# Substitutions in a minibinder against a Helicobacter pylori DUF874 protein

How do you grip a helical surface made mostly of glutamate, lysine, glutamine and threonine? Water already suits these side chains, and opposite charges lie close together, so a binder has little greasy surface to bury and a mixed charge pattern to match. That is the problem this DUF874 family protein from Helicobacter pylori poses for a 94-residue minibinder that meets it with two helices.

Target sequence: SLLLAACSAGDTDKQIELEQEKQKTEQEQQKAEQERQKANKSGIELEQERQKTEQERRKTNKSEIELANSQIKVEQEQQKTEQEKQKTINTQKDF

Starting binder: HPILHIIIRLIPIIRRFLRQIRKVRKFIRQVRQKIRELEEELENGEGDPEKIEKQLKRLRKLLKKLKKIFKKLLKNAREAHKRLRKYIYIYANQ

Here is the predicted structure of the unmutated complex.
Amino acid sequence: SLLLAACSAGDTDKQIELEQEKQKTEQEQQKAEQERQKANKSGIELEQERQKTEQERRKTNKSEIELANSQIKVEQEQQKTEQEKQKTINTQKDF
Amino acid sequence: HPILHIIIRLIPIIRRFLRQIRKVRKFIRQVRQKIRELEEELENGEGDPEKIEKQLKRLRKLLKKLKKIFKKLLKNAREAHKRLRKYIYIYANQ
Repeated sequence: SLLLAACSAGDTDKQIELEQEKQKTEQEQQKAEQERQKANKSGIELEQERQKTEQERRKTNKSEIELANSQIKVEQEQQKTEQEKQKTINTQKDF
Repeated sequence: HPILHIIIRLIPIIRRFLRQIRKVRKFIRQVRQKIRELEEELENGEGDPEKIEKQLKRLRKLLKKLKKIFKKLLKNAREAHKRLRKYIYIYANQ
């Protein structure tokens, strides 16, 4: 009976040690998951900033097209005035 | 270094916005000068007033559009520059 009690006490001590190691392992796993989540969040934020930069580049492309079209219109209005002046000169010569 | 890559990409984008701002300022000056010339011709009784008024209407519409483009470019350049200053500060303090 004393021998059986001593064996049971030894088994209980091993179970307590196992639960303590299990808790330590769980705490280490929680810390590792928290660090992984921080790294994932930083990567998502960086990709969002890269996308904003690409959107800004696309805005320069859109503006370039708008300016090219505006240049054509400015040149067309300058040419129309020159053409009207030449027409007036030619009509006066017919006299 | 990922922040440095953002900085390197933003610099040419901002330079391109600045070139576009200078170009639209030139177009605005050209259109304003043409409008002044045509208004003077109307005041002096020169040319065909109906044709001049029609051209003035087109030029005033173009000027309004150019001013909108200028405001948009200035806004976009300022936003990109603000982001550039932010990332230079973050990079310098790492």

All structures and binding effects here are computed estimates, not measurements. Each round makes substitutions in the working design, meaning the best binder so far.

## Round 1: phenylalanine 27 to leucine, lysine 34 to leucine

Binder Phe27 rests on target Leu67, Ser70 and Gln71, and Lys34 on target Thr81. The variant is predicted to be a far weaker binder than the working design. It has no reliable placement on the target. Leucine may cover less surface than the ring does, but the paired substitutions cannot be judged separately.

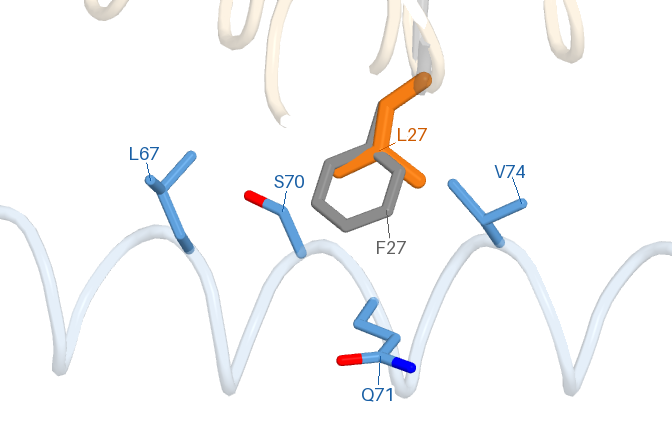
Phenylalanine 27 to leucine, overlaid on the earlier pose near target Leu67, Ser70, Gln71 and Val74, with the old side chain gray, the new orange and target residues blue. Each close-up shows one of several predicted models, with close polar atoms joined by dashes; some don't hold up in repeat predictions, and the text doesn't count them.

## Round 2: isoleucine 13 to tyrosine, glutamine 20 to asparagine

Ile13 packs against target Thr53, Glu56 and Arg57. Gln20 hydrogen-bonds to target Glu64 and the Thr60 backbone, and touches Ser63 and Leu67. Together the substitutions give much looser predicted binding. No convincing complex emerges. Tyrosine could be too bulky, asparagine too short, or both.

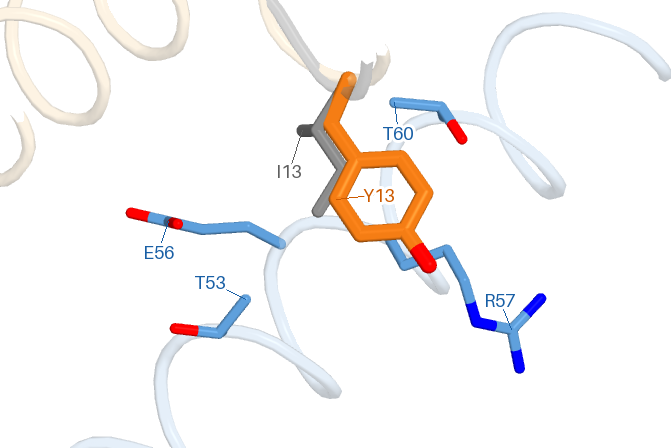
Isoleucine 13 to tyrosine, overlaid on the earlier pose near target Thr53, Glu56, Arg57 and Thr60.

## Round 3: valine 31 to isoleucine, alanine 80 to leucine

Val31 only grazes target Val74, as Ala80 does target Glu56. Modelled binding is diminished. Both larger residues now pack against those partners, but binder Arg83 loses its salt bridge to target Glu56 and its packing there and on Lys52. Leu80 may be crowding the arginine out.

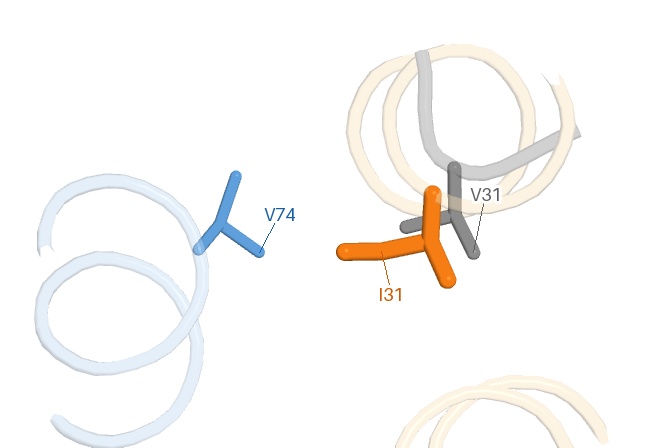
Valine 31 to isoleucine beside target Val74.

## Round 4: arginine 83 to glycine

Arg83 forms salt bridges with target Glu49 and Glu56, hydrogen-bonds to Thr53 and the Glu49 backbone, and lies against Lys52 and Glu56. The glycine variant is expected to be a far weaker binder. Its position on the target becomes uncertain. This lone substitution suggests that the arginine is an anchor, though glycine may also loosen the helix.

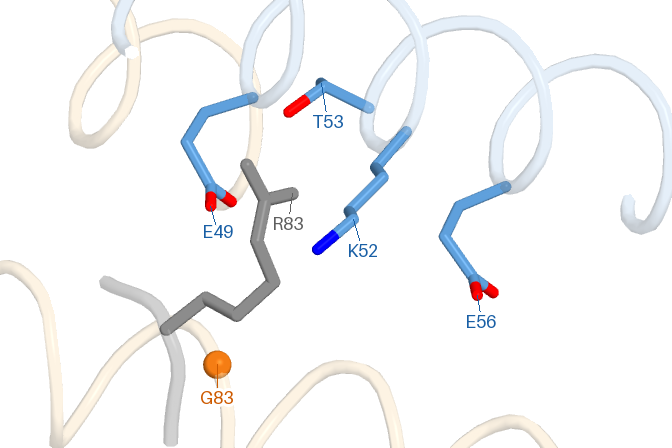
Arginine 83 to glycine with target Glu49, Lys52, Thr53 and Glu56.

## Round 5: leucine 10 to phenylalanine, isoleucine 69 to threonine

Leu10 sits on target Thr53, while Ile69 brushes target Glu66, Leu67 and Ser70. The result is a looser predicted binder than the working design. Phe10 reaches target Thr53 and Glu56, Thr69 hydrogen-bonds to Glu66, and binder Lys86 pairs with Glu49. However, binder Arg83 loses its hydrogen bonds and its packing on target Glu56, and nears the positive Lys52. That disturbance plausibly outweighs the gains.

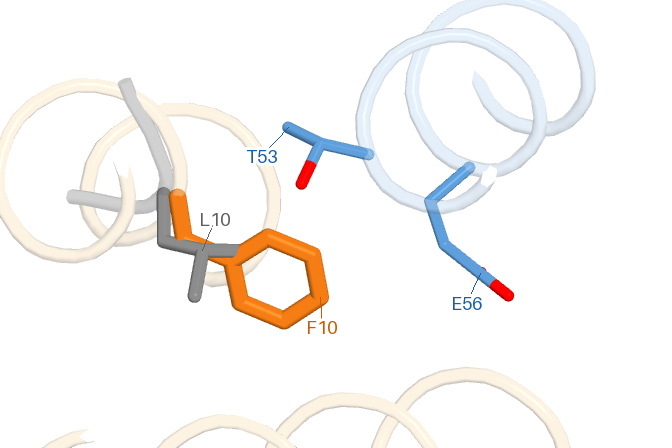
Leucine 10 to phenylalanine with target Thr53 and Glu56.

## Round 6: lysine 23 to tyrosine, arginine 83 to tyrosine

Lys23 pairs with target Glu64 and leans on Leu67, and Arg83 bridges target Glu49 and Glu56. Computed binding drops sharply. The variant finds no dependable pose, perhaps because neutral tyrosines cannot replace either residue's salt bridges.

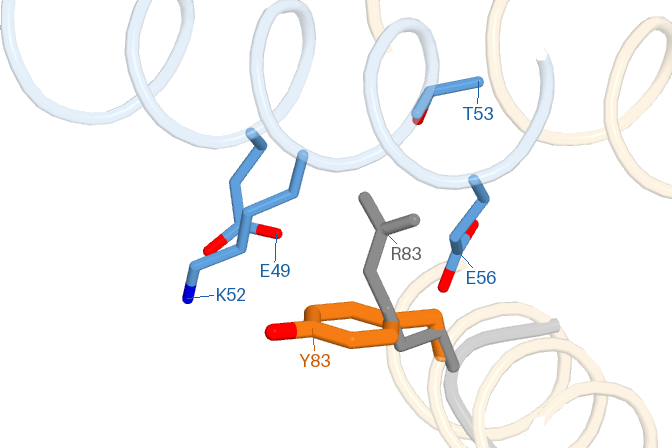
Arginine 83 to tyrosine, overlaid on the earlier pose near target Glu49, Lys52, Thr53 and Glu56.

## Round 7: phenylalanine 17 to glutamate, arginine 83 to alanine

Phe17 covers target Lys59 and Thr60, and Arg83 holds its network around target Glu49 and Glu56. This variant is predicted to bind far more weakly. Its placement is unresolved. Alanine favors helices, so lost side-chain contacts are a likelier cause than flexibility, although trading the ring for a charge could also contribute.

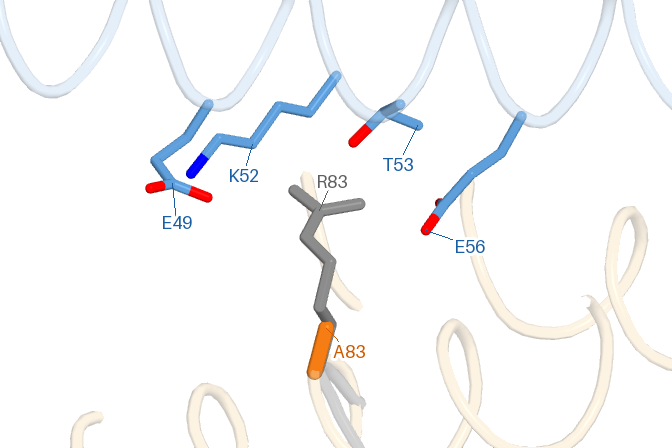
Arginine 83 to alanine, overlaid on the earlier pose near target Glu49, Lys52, Thr53 and Glu56.

## Round 8: leucine 66 to methionine, leucine 73 to alanine

Binder Leu66 and Leu73 only skim target Ser70 and Ser63, respectively. The pair yields a much looser binder in the model. There is no trustworthy pose, and such faint contacts do not explain why. The leucines may help hold the binder's own helices together.

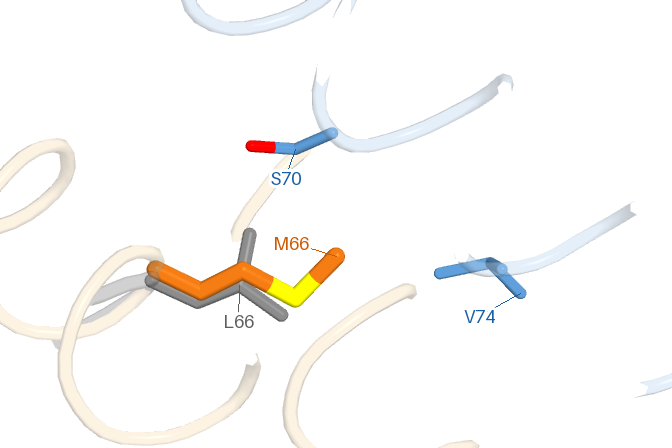
Leucine 66 to methionine near target Ser70 and Val74.

## Round 9: isoleucine 13 to glutamine

Ile13 lies against target Thr53, Glu56 and Arg57. Predicted binding is greatly diminished. No clear binding arrangement remains. Despite its polar neighbors, this position probably needs a nonpolar side chain to cover their carbon atoms.

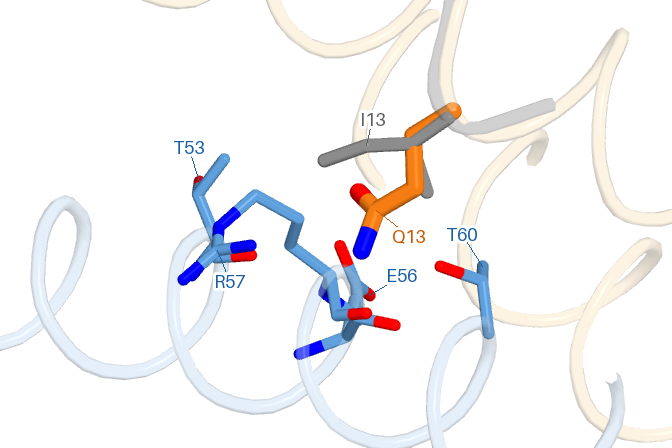
Isoleucine 13 to glutamine, overlaid on the earlier pose near target Thr53, Glu56, Arg57 and Thr60.

## Round 10: leucine 62 to aspartate, arginine 83 to lysine

Leu62 packs against target Lys73 and Val74, while Arg83 engages target Glu49, Lys52, Thr53 and Glu56. The variant is modelled as a far weaker binder. It adopts a different pose, in which neither new residue keeps a steady target contact. Aspartate removes hydrophobic packing and lysine lacks arginine's broad hydrogen-bonding head, so either could be responsible.

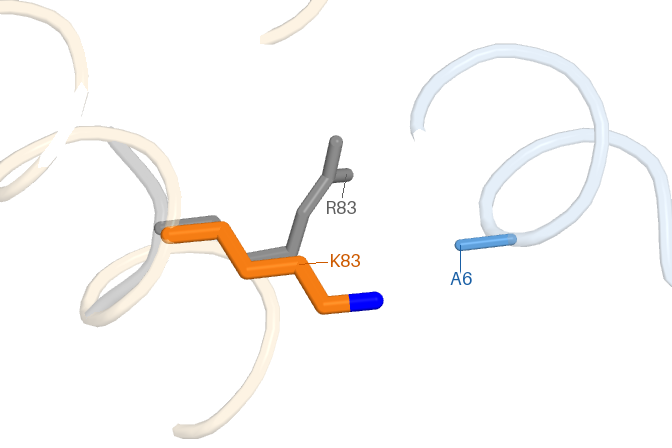
Arginine 83 to lysine, with the old binder overlaid on the new pose and target Ala6 drawn.

## Round 11: lysine 23 to histidine, arginine 58 to proline

Lys23 contacts target Glu64 and Leu67. Arg58 rests on and pairs with target Glu77, close to the positive Lys80. The expected result is much looser binding. The complex has no well-defined pose. Both salt bridges are probably forfeited, and proline is likely to disrupt the binder's second helix.

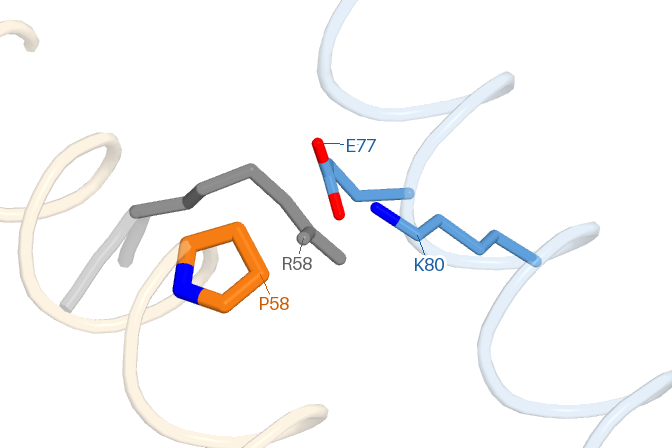
Arginine 58 to proline with target Glu77 and Lys80.

## Round 12: isoleucine 13 to leucine

Ile13 spans target Thr53, Glu56 and Arg57. An isomer in its place reduces predicted binding. Leu13 keeps only the target Arg57 contact, and binder Leu10 slips off target Thr53. Leucine costs less than glutamine did, suggesting that both hydrophobicity and branching pattern matter.

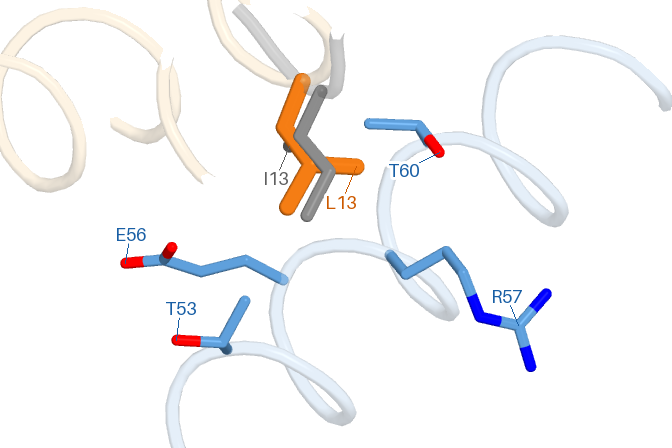
Isoleucine 13 to leucine with target Thr53, Glu56, Arg57 and Thr60.

## Round 13: lysine 65 to glutamate

Binder Lys65 sits near target Lys73, another positive charge. The variant is predicted to be a stronger binder than the working design. Glu65 forms a salt bridge with that lysine, while binder Phe27 gains packing on target Val74 and binder Arg58 on target Lys80. Turning repulsion into attraction is the likely reason. After twelve rounds that left the start in place, this becomes the working design.

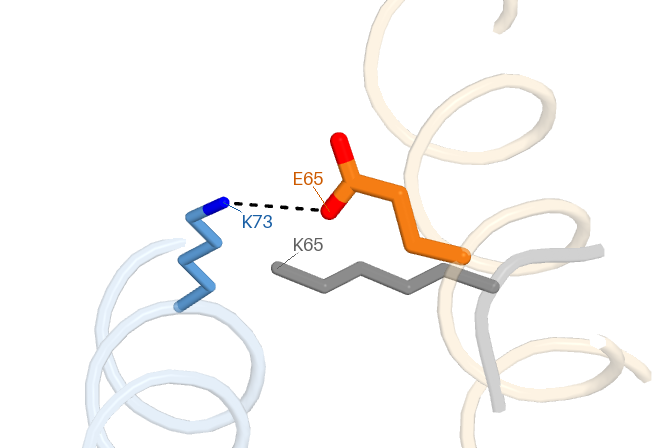
Lysine 65 to glutamate beside target Lys73.

## Round 14: lysine 34 to leucine, tyrosine 87 to phenylalanine

Lys34 now both hydrogen-bonds to and packs against target Thr81, and Tyr87 does the same with target Glu49. The resulting binder is tighter in the model, and both substitutions carry forward.

Leu34 nestles against target Glu77, Gln78 and Thr81, and Phe87 retains the packing on Glu49. Binder Glu37 and Lys86 gain salt bridges to target Lys85 and Glu49, respectively, while binder Arg58 loses its packing on target Glu77 and Lys80. The new contacts may repay the lost hydrogen bonds, but neither substitution can take sole credit. Leu34 also appeared in round 1, which makes Leu27 the likelier culprit there.

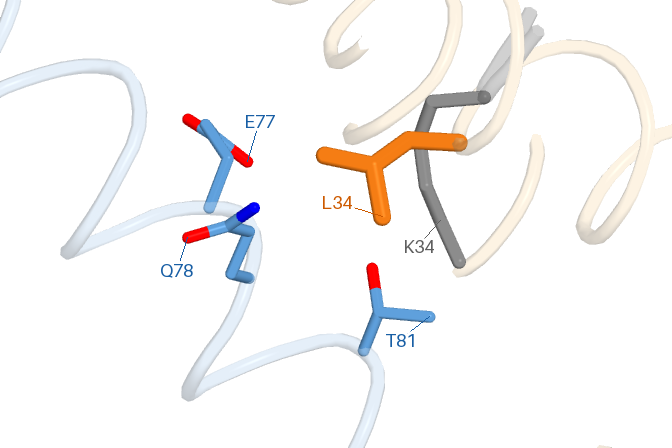
Lysine 34 to leucine with target Glu77, Gln78 and Thr81.

## Round 15: glutamine 55 to tryptophan

Gln55 hydrogen-bonds to target Thr81 and to both the side chain and backbone of Glu77. Computed binding is diminished. Trp55 keeps a hydrogen bond to target Glu77 and packs against Lys80, Thr81 and Glu84. The extra surface apparently fails to replace glutamine's fuller hydrogen bonding.

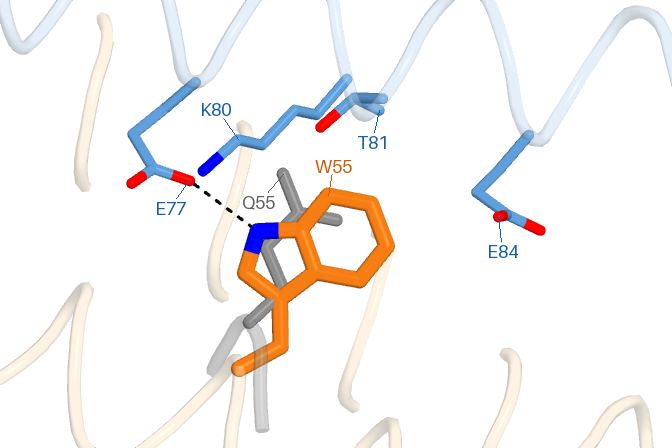
Glutamine 55 to tryptophan with target Glu77, Lys80, Thr81 and Glu84.

## Round 16: proline 2 to arginine

Pro2 touches target Leu46 at the interface's edge. The variant is predicted to bind about as well as the working design, which stays unchanged. Arg2 keeps that contact without adding a salt bridge, and binder Gln20 picks up packing on target Ser63. This peripheral position seems tolerant.

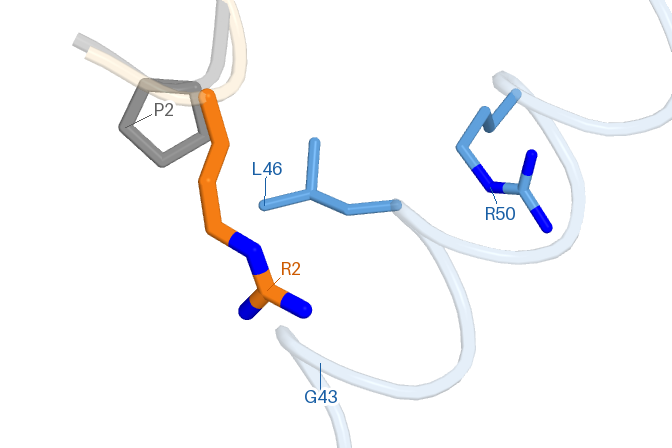
Proline 2 to arginine near target Gly43, Leu46 and Arg50.

## The resulting design

The best design carries lysine 65 to glutamate, lysine 34 to leucine and tyrosine 87 to phenylalanine. It is predicted to bind far better than the start, with a confidently modelled interface.

Final binder: HPILHIIIRLIPIIRRFLRQIRKVRKFIRQVRQLIRELEEELENGEGDPEKIEKQLKRLRKLLKELKKIFKKLLKNAREAHKRLRKFIYIYANQ

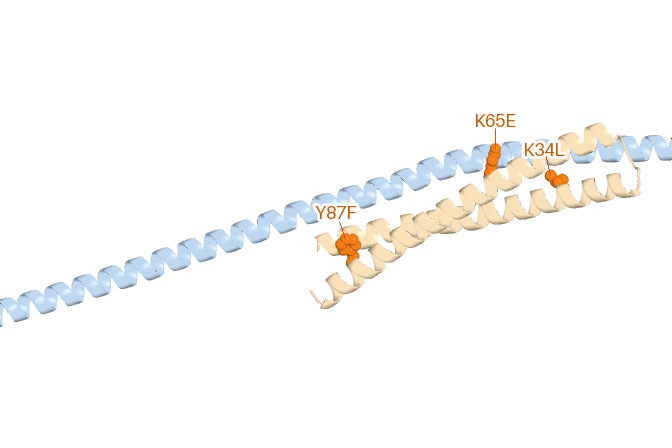
The whole final complex, with the target pale blue, the binder pale orange and side chains that differ from the start as orange spheres.

## What this target wants

The predictions favor nonpolar packing along the helix, combined with well-placed polar partners. Single substitutions support binder Arg83 between target Glu49 and Glu56, Ile13 against target Glu56 and Arg57, Gln55 bonded to target Glu77 and Thr81, and Glu65 facing target Lys73.

Paired substitutions give less direct support for aromatic rings at binder positions 17 and 27, over target Thr60 and Leu67, and for Leu62 against target Val74. The same holds for Gln20 and Lys23 reaching target Glu64, Arg58 pairing with target Glu77, and Leu34 combined with Phe87.

The predictions discourage a positive charge facing target Lys73, a polar residue at binder position 13, proline within the second helix, and added bulk near binder Arg83. Above all, they favor preserving a well-fitted hydrogen-bond network over gaining contacts that disturb it.